# Designing a nanobody against a 2OG-Fe(II) oxygenase

The target is a 2OG-Fe(II) oxygenase from Leptolyngbya: MKLAARYVQIDNWLSVEEHRHLLNYVSQQQPNFEPADMPFEGAVHRKAWVLFSFPEFSSLVEARIQAIFPDILAQLSLPSFEISQIEAQLTAHNDGNYYKIHTDNGIYHKSFESKVKTRLLTYVYYFHNEPKAFSGGELRLYDSTIVDNLYCYADSFQSIEPRNNRMIFFLSRQFHEVMPVSCSSQAFADSRFTINGWIHGLRPKSSPHRALSVRAGLKIGAPGGEVS

The starting nanobody, numbered sequentially along its chain: QVQLVESGGGLVQAGGSLRLSCAASGRFLGDDSVGWFRQAPGKERDIVAAIIVAFGSTYYADSVKGRFTISRDNAKNTVYLQMNSLKPEDTAVYYCNADYVDENVRAMVDSWGQGTQVTVSS

Backbone model:
Amino acid sequence: MKLAARYVQIDNWLSVEEHRHLLNYVSQQQPNFEPADMPFEGAVHRKAWVLFSFPEFSSLVEARIQAIFPDILAQLSLPSFEISQIEAQLTAHNDGNYYKIHTDNGIYHKSFESKVKTRLLTYVYYFHNEPKAFSGGELRLYDSTIVDNLYCYADSFQSIEPRNNRMIFFLSRQFHEVMPVSCSSQAFADSRFTINGWIHGLRPKSSPHRALSVRAGLKIGAPGGEVS
Amino acid sequence: QVQLVESGGGLVQAGGSLRLSCAASGRFLGDDSVGWFRQAPGKERDIVAAIIVAFGSTYYADSVKGRFTISRDNAKNTVYLQMNSLKPEDTAVYYCNADYVDENVRAMVDSWGQGTQVTVSS
């Protein structure tokens, strides 16, 4: 049985003024971006630059997410849950940058101290300077299937363009990747920028998703161990 | 599928040091999130330290910060846990874990080693 990938798309997420202010802010923050692949010498899974602290705009995005959260859940056909945390990164993808296929809800992607907090939704807000000076960088959001009680990604996927001023929401358990970016100028101002992150909820002891997925991803139900 | 084999456990006096090794075969670990977990008798298996690819960072449980160091040698396809200033409370079976997308199965998988015993005497 194949389950189609689902997402919520909202275009024109920020006002024209907010969008322009964000782009000016990001240009001023260039020296503070760090490689996402540090400290993993030789790692090739993800290549990007990340700004971890941007309080003016992380607060803006968080507040707007909270204001529309019931509508996001309804469009995804999800039951109501209380947000326990919203994570945010400001990411730049320039020439040759990418993120190989993954999910966002693995054993290493939750609060280790709580054991009950988990990433439930992923959000990505796309923005860039005009005219667009990069190509690629599509988000592939894979359909899923269950094979021998294992949650797998299918061959089919939705391809989401990184259009300016676009916000998307999808389930953190969904397989996805960022296709390589081409940016011939290599100028930072010509990058594919995102504010992206994760909305946490509290995992109930008998989560419907966990019960239905059984061994989906194998990350949560590791043999001989509890979810850490 | 990756096979993980832990080694370097044993009996040590409190205040001593041990270095655990997790040798991998069948898959290069350099692209994976990897970690050390431990399970004391009658306790749950808990995270000790991890290299988390998605965050580009390392994690340490509060009980081991400043004493333990996780590292990776990609040339040897091996993950290490350097354990210094050991305490009796560190006595446990230590497990290595790797977390990755398996392209043949088309799924996220967790692979666990068999575990290695660390016993810290007072």

Every structure and binding outcome here is a computational prediction, and none comes from an assay.

## Mutant 1

The nanobody changes V to F at position 34, V to I at 101, E to L at 103 and V to M at 105. Originally, V101 rests against target I101 and Y153, and V105 against target L150, while the others only graze the surface.

Computed binding drops sharply, with no reliable pose to show why. The starting design remains the current lead.

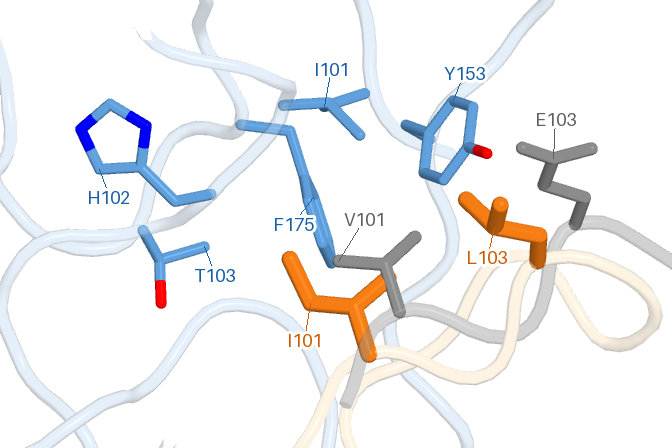
V to I at 101 and E to L at 103 near target I101 and Y153, with old side chains gray, new ones orange and target residues blue. Only one of the repeated predictions is pictured each time, with dashes for its possible hydrogen bonds; the text counts only contacts that most of the models share.

## Mutant 2

The mutations are G to R at position 35, I to E at 51, G to S at 56 and R to E at 106. G35's backbone hydrogen-bonds to target Y108, I51 touches target F40, and G56 brushes that loop. R106 hydrogen-bonds to target Y153 and A154 and forms a salt bridge with D155.

This mutant is expected to be a far weaker binder and is dropped. Its pose is uncertain, but E106 may repel target D155.

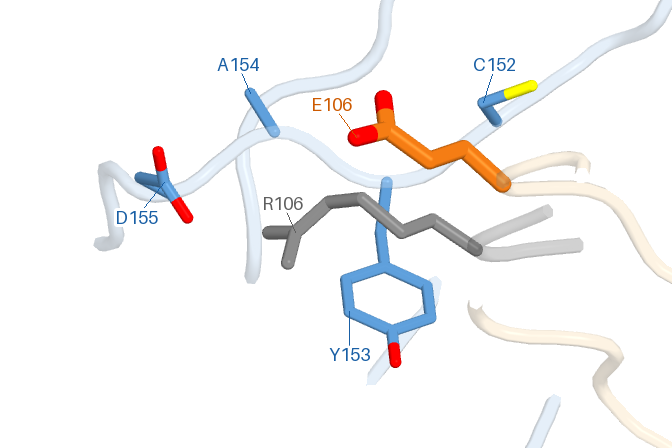
R to E at 106, overlaid on the earlier pose, near target Y153 and D155.

## Mutant 3

This mutant changes G to Y at position 30, Y to H at 59, E to F at 103 and V to F at 105. Y59 lies against target F112 and V105 against target L150. The other contacts are marginal.

It underperforms badly in silico and is discarded. Without a dependable pose, the cause stays open.

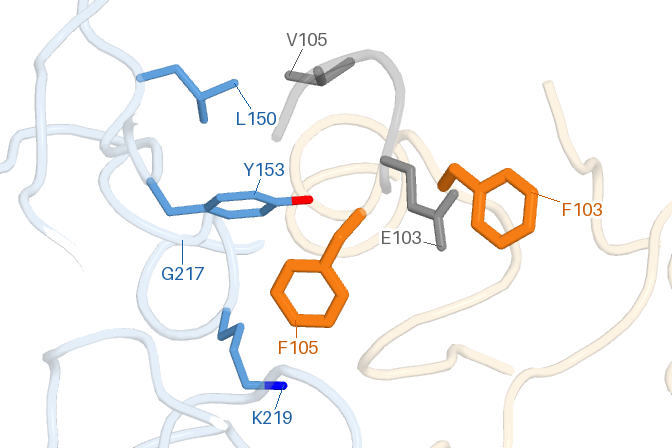
E to F at 103 and V to F at 105, overlaid on the earlier pose, near target L150 and Y153.

## Mutant 4

The nanobody's CDR3 loop changes N to F at position 97 and R to F at 106. N97 hydrogen-bonds to target Y108, while R106 holds target Y153 through D155.

The pair is predicted to diminish binding greatly, so the current lead stands. No trustworthy pose emerges, plausibly because phenylalanine cannot replace either side chain's polar bonds.

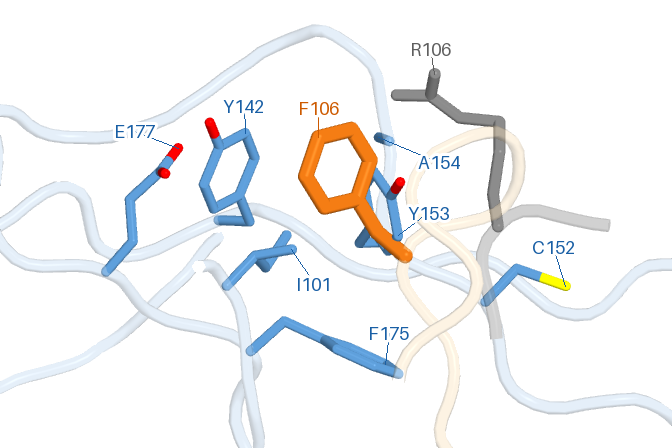
R to F at 106, overlaid on the earlier pose, near target Y153 and F175.

## Mutant 5

Here the mutations are A to M at position 54, Y to F at 59, N to D at 97 and V to I at 101. On the target, A54's backbone bonds to R46, Y59 touches F112, N97 bonds to Y108, and V101 meets I101 and Y153.

Computed binding falls steeply, and nothing is kept. The pose is unresolved, though burying a charge beside target Y108 could be costly.

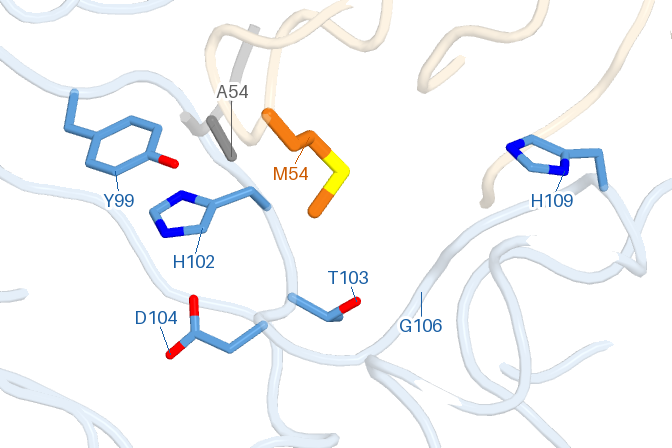
A to M at 54 near target H102, D104 and H109.

## Mutant 6

The nanobody changes D to K at position 31, S to M at 57, A to M at 107 and D to Y at 110. D31 hydrogen-bonds to target V44 and touches H45, while A107 sits against target L150 and C152. S57 and D110 make only glancing contact.

The result is expected to be a much weaker binder and is set aside. It cannot be placed reliably, leaving the responsible mutation unknown.

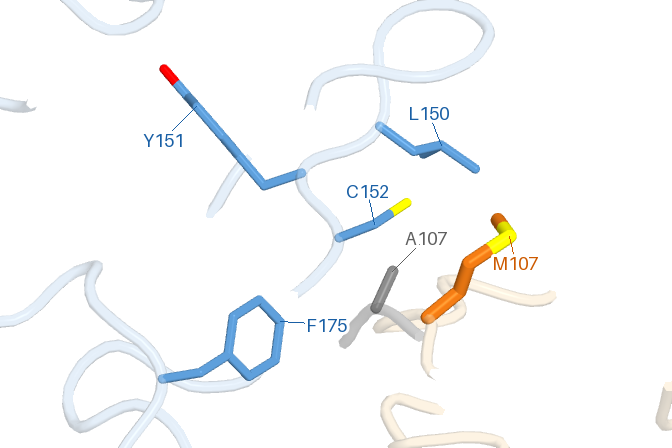
A to M at 107 near target L150 and C152.

## Mutant 7

This mutant pairs F to W at position 55 with D to S at 99. F55 leans on target H109 and R119, and D99 on target Y108.

Computed binding is essentially unchanged, and the starting design stays the current lead. In a shifted pose, W55 bonds to the backbone of target N105 and reaches F112, V116, T118 and R119. S99 has no lasting contact, and nanobody I52 leaves target Y108, so gains and losses may cancel.

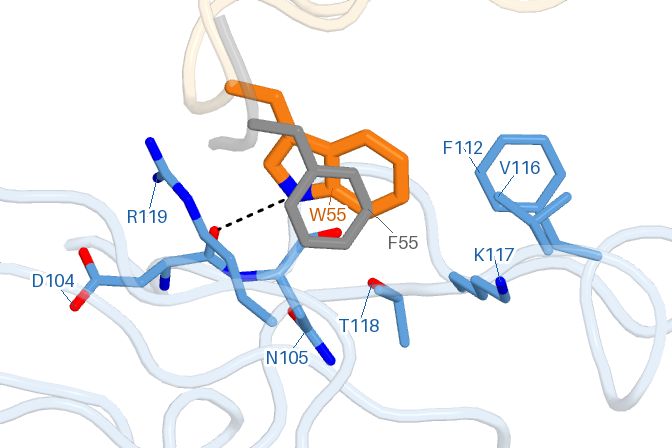
F to W at 55, with the old nanobody overlaid on the new pose, near target N105, F112 and R119.

## Mutant 8

The CDR2 loop changes I to L at position 51, G to F at 56, S to R at 57 and Y to R at 59. I51 touches target F40, G56 and S57 skim the same loop, and Y59 rests on target F112.

Computed binding rises sharply, making this the current lead. The pose shifts, and R57 forms a salt bridge with target E34 while lying against F52. F56 covers target A36 through M38, R59 retains target F112, and L51 loses steady contact. Nanobody M108 and D110 also gain backbone bonds around target A211. Arginine's charged tip and long stem probably suit the acidic and aromatic neighbors of position 57, though no mutation is tested alone.

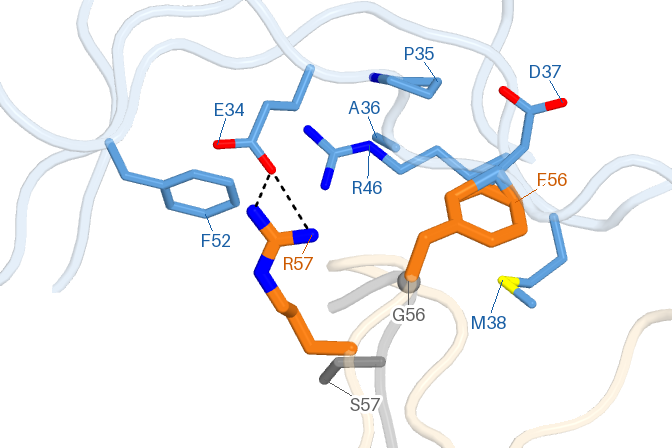
G to F at 56 and S to R at 57 near target E34, A36 and F52.

## Mutant 9

The mutations are G to L at position 35, M to R at 108, V to Y at 109 and D to K at 110. G35 bonds to target Y108. M108 touches target F175 and R210, V109 meets A211, and D110 meets I107, alongside the backbone bonds just gained.

This mutant underperforms heavily in silico and is dropped without a credible pose. Leucine may crowd target Y108, and the added positive charges may repel target R210.

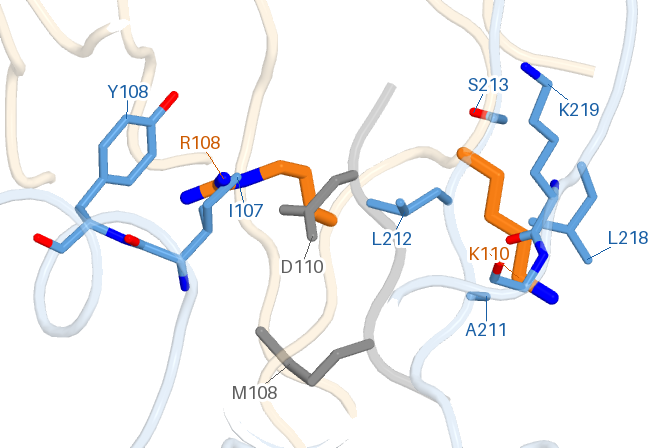
D to K at 110 and M to R at 108, overlaid on the earlier pose, near target I107, A211 and S213.

## Mutant 10

This mutant combines R to T at position 59 with S to F at 111. R59 lies against target F112, and S111 hydrogen-bonds to target S213.

The pair is predicted to diminish binding severely and is not kept. No pose is convincing, but threonine has less reach than arginine and phenylalanine lacks serine's hydroxyl, so either could matter.

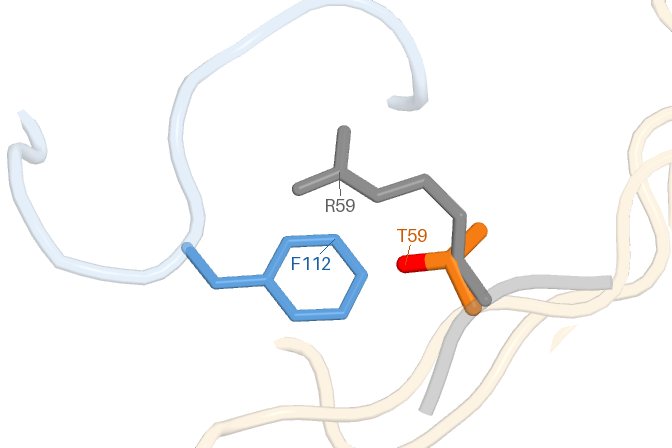
R to T at 59 near target F112.

## Mutant 11

The nanobody changes F to Y at position 55 and F to G at 56. F55 contacts target Q89, H109 and W198, while F56 covers target A36 through M38.

The modelled interface improves, and this becomes the current lead. Y55 touches target F52 and hydrogen-bonds to H109 and R119. The restored G56 pairs backbones with target A36, and R59 gains a bond to the backbone of target Y108. Tyrosine's hydroxyl likely suits its polar neighbors, while glycine may let the loop settle closer.

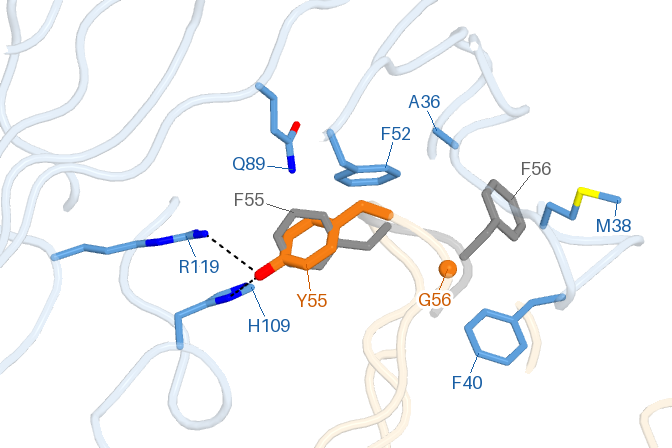
F to Y at 55 and F to G at 56 near target A36, H109 and R119.

## Mutant 12

The mutations are Y to F at position 55 and R to S at 57. Y55 bonds to target H109 and R119, R57 pairs with target E34, and both touch target F52.

Computed binding goes far down, so the current lead holds. F55 still nestles among target Q89, H109, R119 and W198, but S57 only brushes target P39 and F40. Nanobody R59 also loses its bonds to the target backbone. Packing alone apparently cannot replace this polar network.

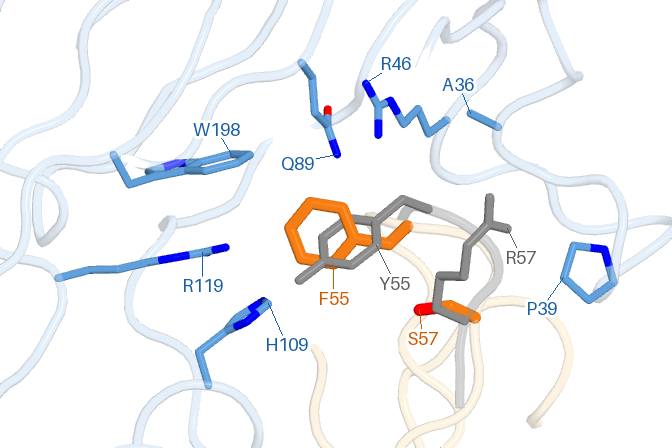
Y to F at 55 and R to S at 57 near target P39, H109 and R119.

## Mutant 13

This mutant changes G to F at position 35 and R to K at 57. G35 bonds to target Y108, and R57 engages target E34 and F52.

The modelled interface deteriorates markedly, and neither mutation is kept. The pose shifts, with F35 against target H109 and K57 lacking a stable partner. Nanobody S33 and F37 lose target Y108 and I107, respectively. Bulk at 35 may displace the nanobody, so lysine cannot be judged separately.

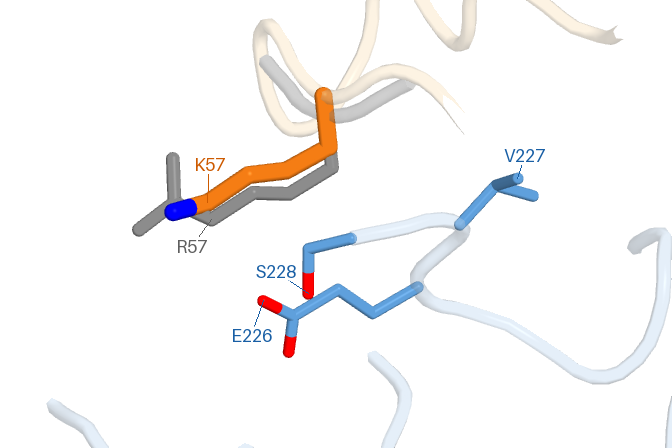
R to K at 57, with the old nanobody overlaid on the new pose, near target E226, V227 and S228.

## Mutant 14

The mutations are G to E at position 35, I to T at 52, R to V at 59 and M to W at 108. G35, I52 and R59 all engage target Y108, while nanobody M108 rests on target T103, F175 and R210.

This is expected to be a far weaker binder and is discarded. In an altered pose, E35 forms a salt bridge with target K110, W108 bonds to target T103, V59 keeps target F112, and T52 hardly makes contact. Nanobody S33 and F37 both lose target Y108, suggesting that the new bonds cannot repay disrupting its pocket.

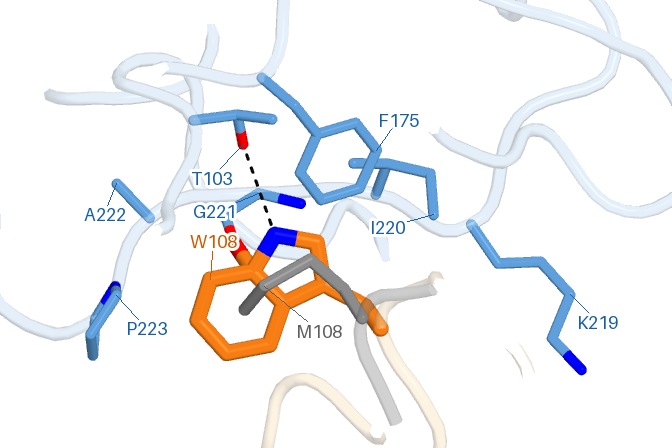
M to W at 108 near target T103 and F175.

## Mutant 15

The nanobody changes F to L at position 28, Y to F at 55, R to L at 59 and V to M at 101. F28 grazes target G42, and V101 touches target I101 and F175. Y55 bonds to target H109 and R119, and R59 to the backbone of target Y108 and K110.

The mutant underperforms in silico, leaving the current lead in place. The pose moves and M101 adds target Y153, but L28, F55 and L59 make little contact, and R57 loses target E34. Removing the polar groups at 55 and 59 probably loosens CDR2.

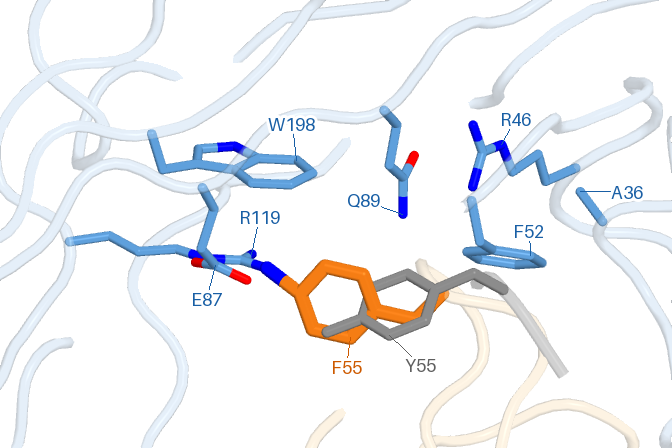
Y to F at 55 near target F52, Q89 and R119.

## Mutant 16

This mutant pairs V to S at position 53 with D to E at 99. V53 touches target F40, while D99 contacts target I107 and Y108 and forms a salt bridge with R210.

The pair is predicted to boost binding and is kept. E99 gives up that salt bridge but meets target G106 and hydrogen-bonds to the backbone of I107. S53 only skims target A36, and nanobody D31 trades its bond to target V44 for one to H45. Glutamate's extra reach may help, though serine could contribute indirectly.

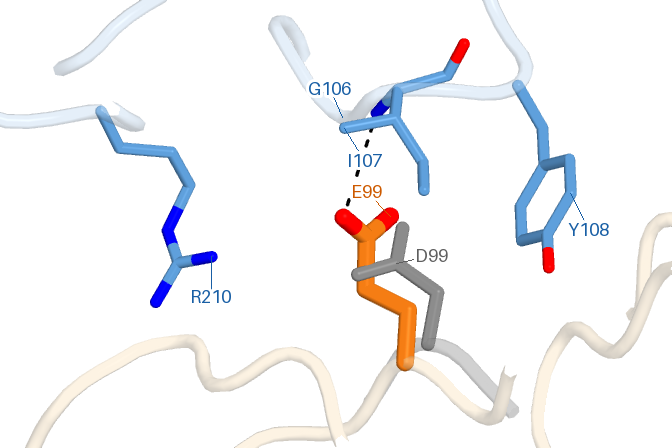
D to E at 99 near target G106, I107 and R210.

## What this target wants from a binder

The best design is mutant 16: QVQLVESGGGLVQAGGSLRLSCAASGRFLGDDSVGWFRQAPGKERDIVAALISAYGRTRYADSVKGRFTISRDNAKNTVYLQMNSLKPEDTAVYYCNAEYVDENVRAMVDSWGQGTQVTVSS

It is predicted to bind far better than the start, with a confidently modelled interface. It carries I to L at position 51, V to S at 53, F to Y at 55, S to R at 57, Y to R at 59 and D to E at 99.

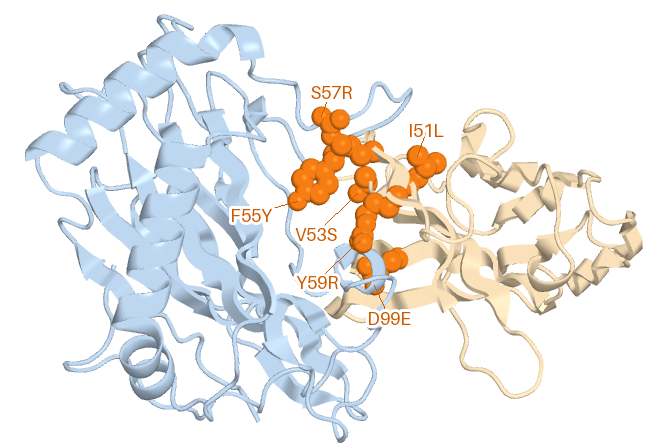
The final complex, with the target pale blue, the nanobody pale orange and side chains that differ from the start as orange spheres.

The predictions favor a snug pocket for target Y108, built from small nanobody residues at 33, 35 and 50, hydrophobic F37, I47 and I52, and hydrogen-bonding N97. In CDR2 they favor side chains that both pack and make polar bonds: tyrosine at 55 for target Q89 and R119, arginine at 57 for target E34 and F52, and arginine at 59 for target F112 and the nearby backbone.

In CDR3, the preferred pattern is glutamate at 99 reaching the target backbone, hydrophobic residues at 101 and 108, arginine at 106 facing target D155, and aspartate at 110 facing target R210. Elsewhere, nanobody D31 and D46 hold target H45 and K115.

The predictions argue against enlarging G35, replacing N97 or R106, and stripping the polar groups from 55, 57 or 59. Because every mutant combines mutations, these preferences are inferred from recurring patterns rather than isolated effects.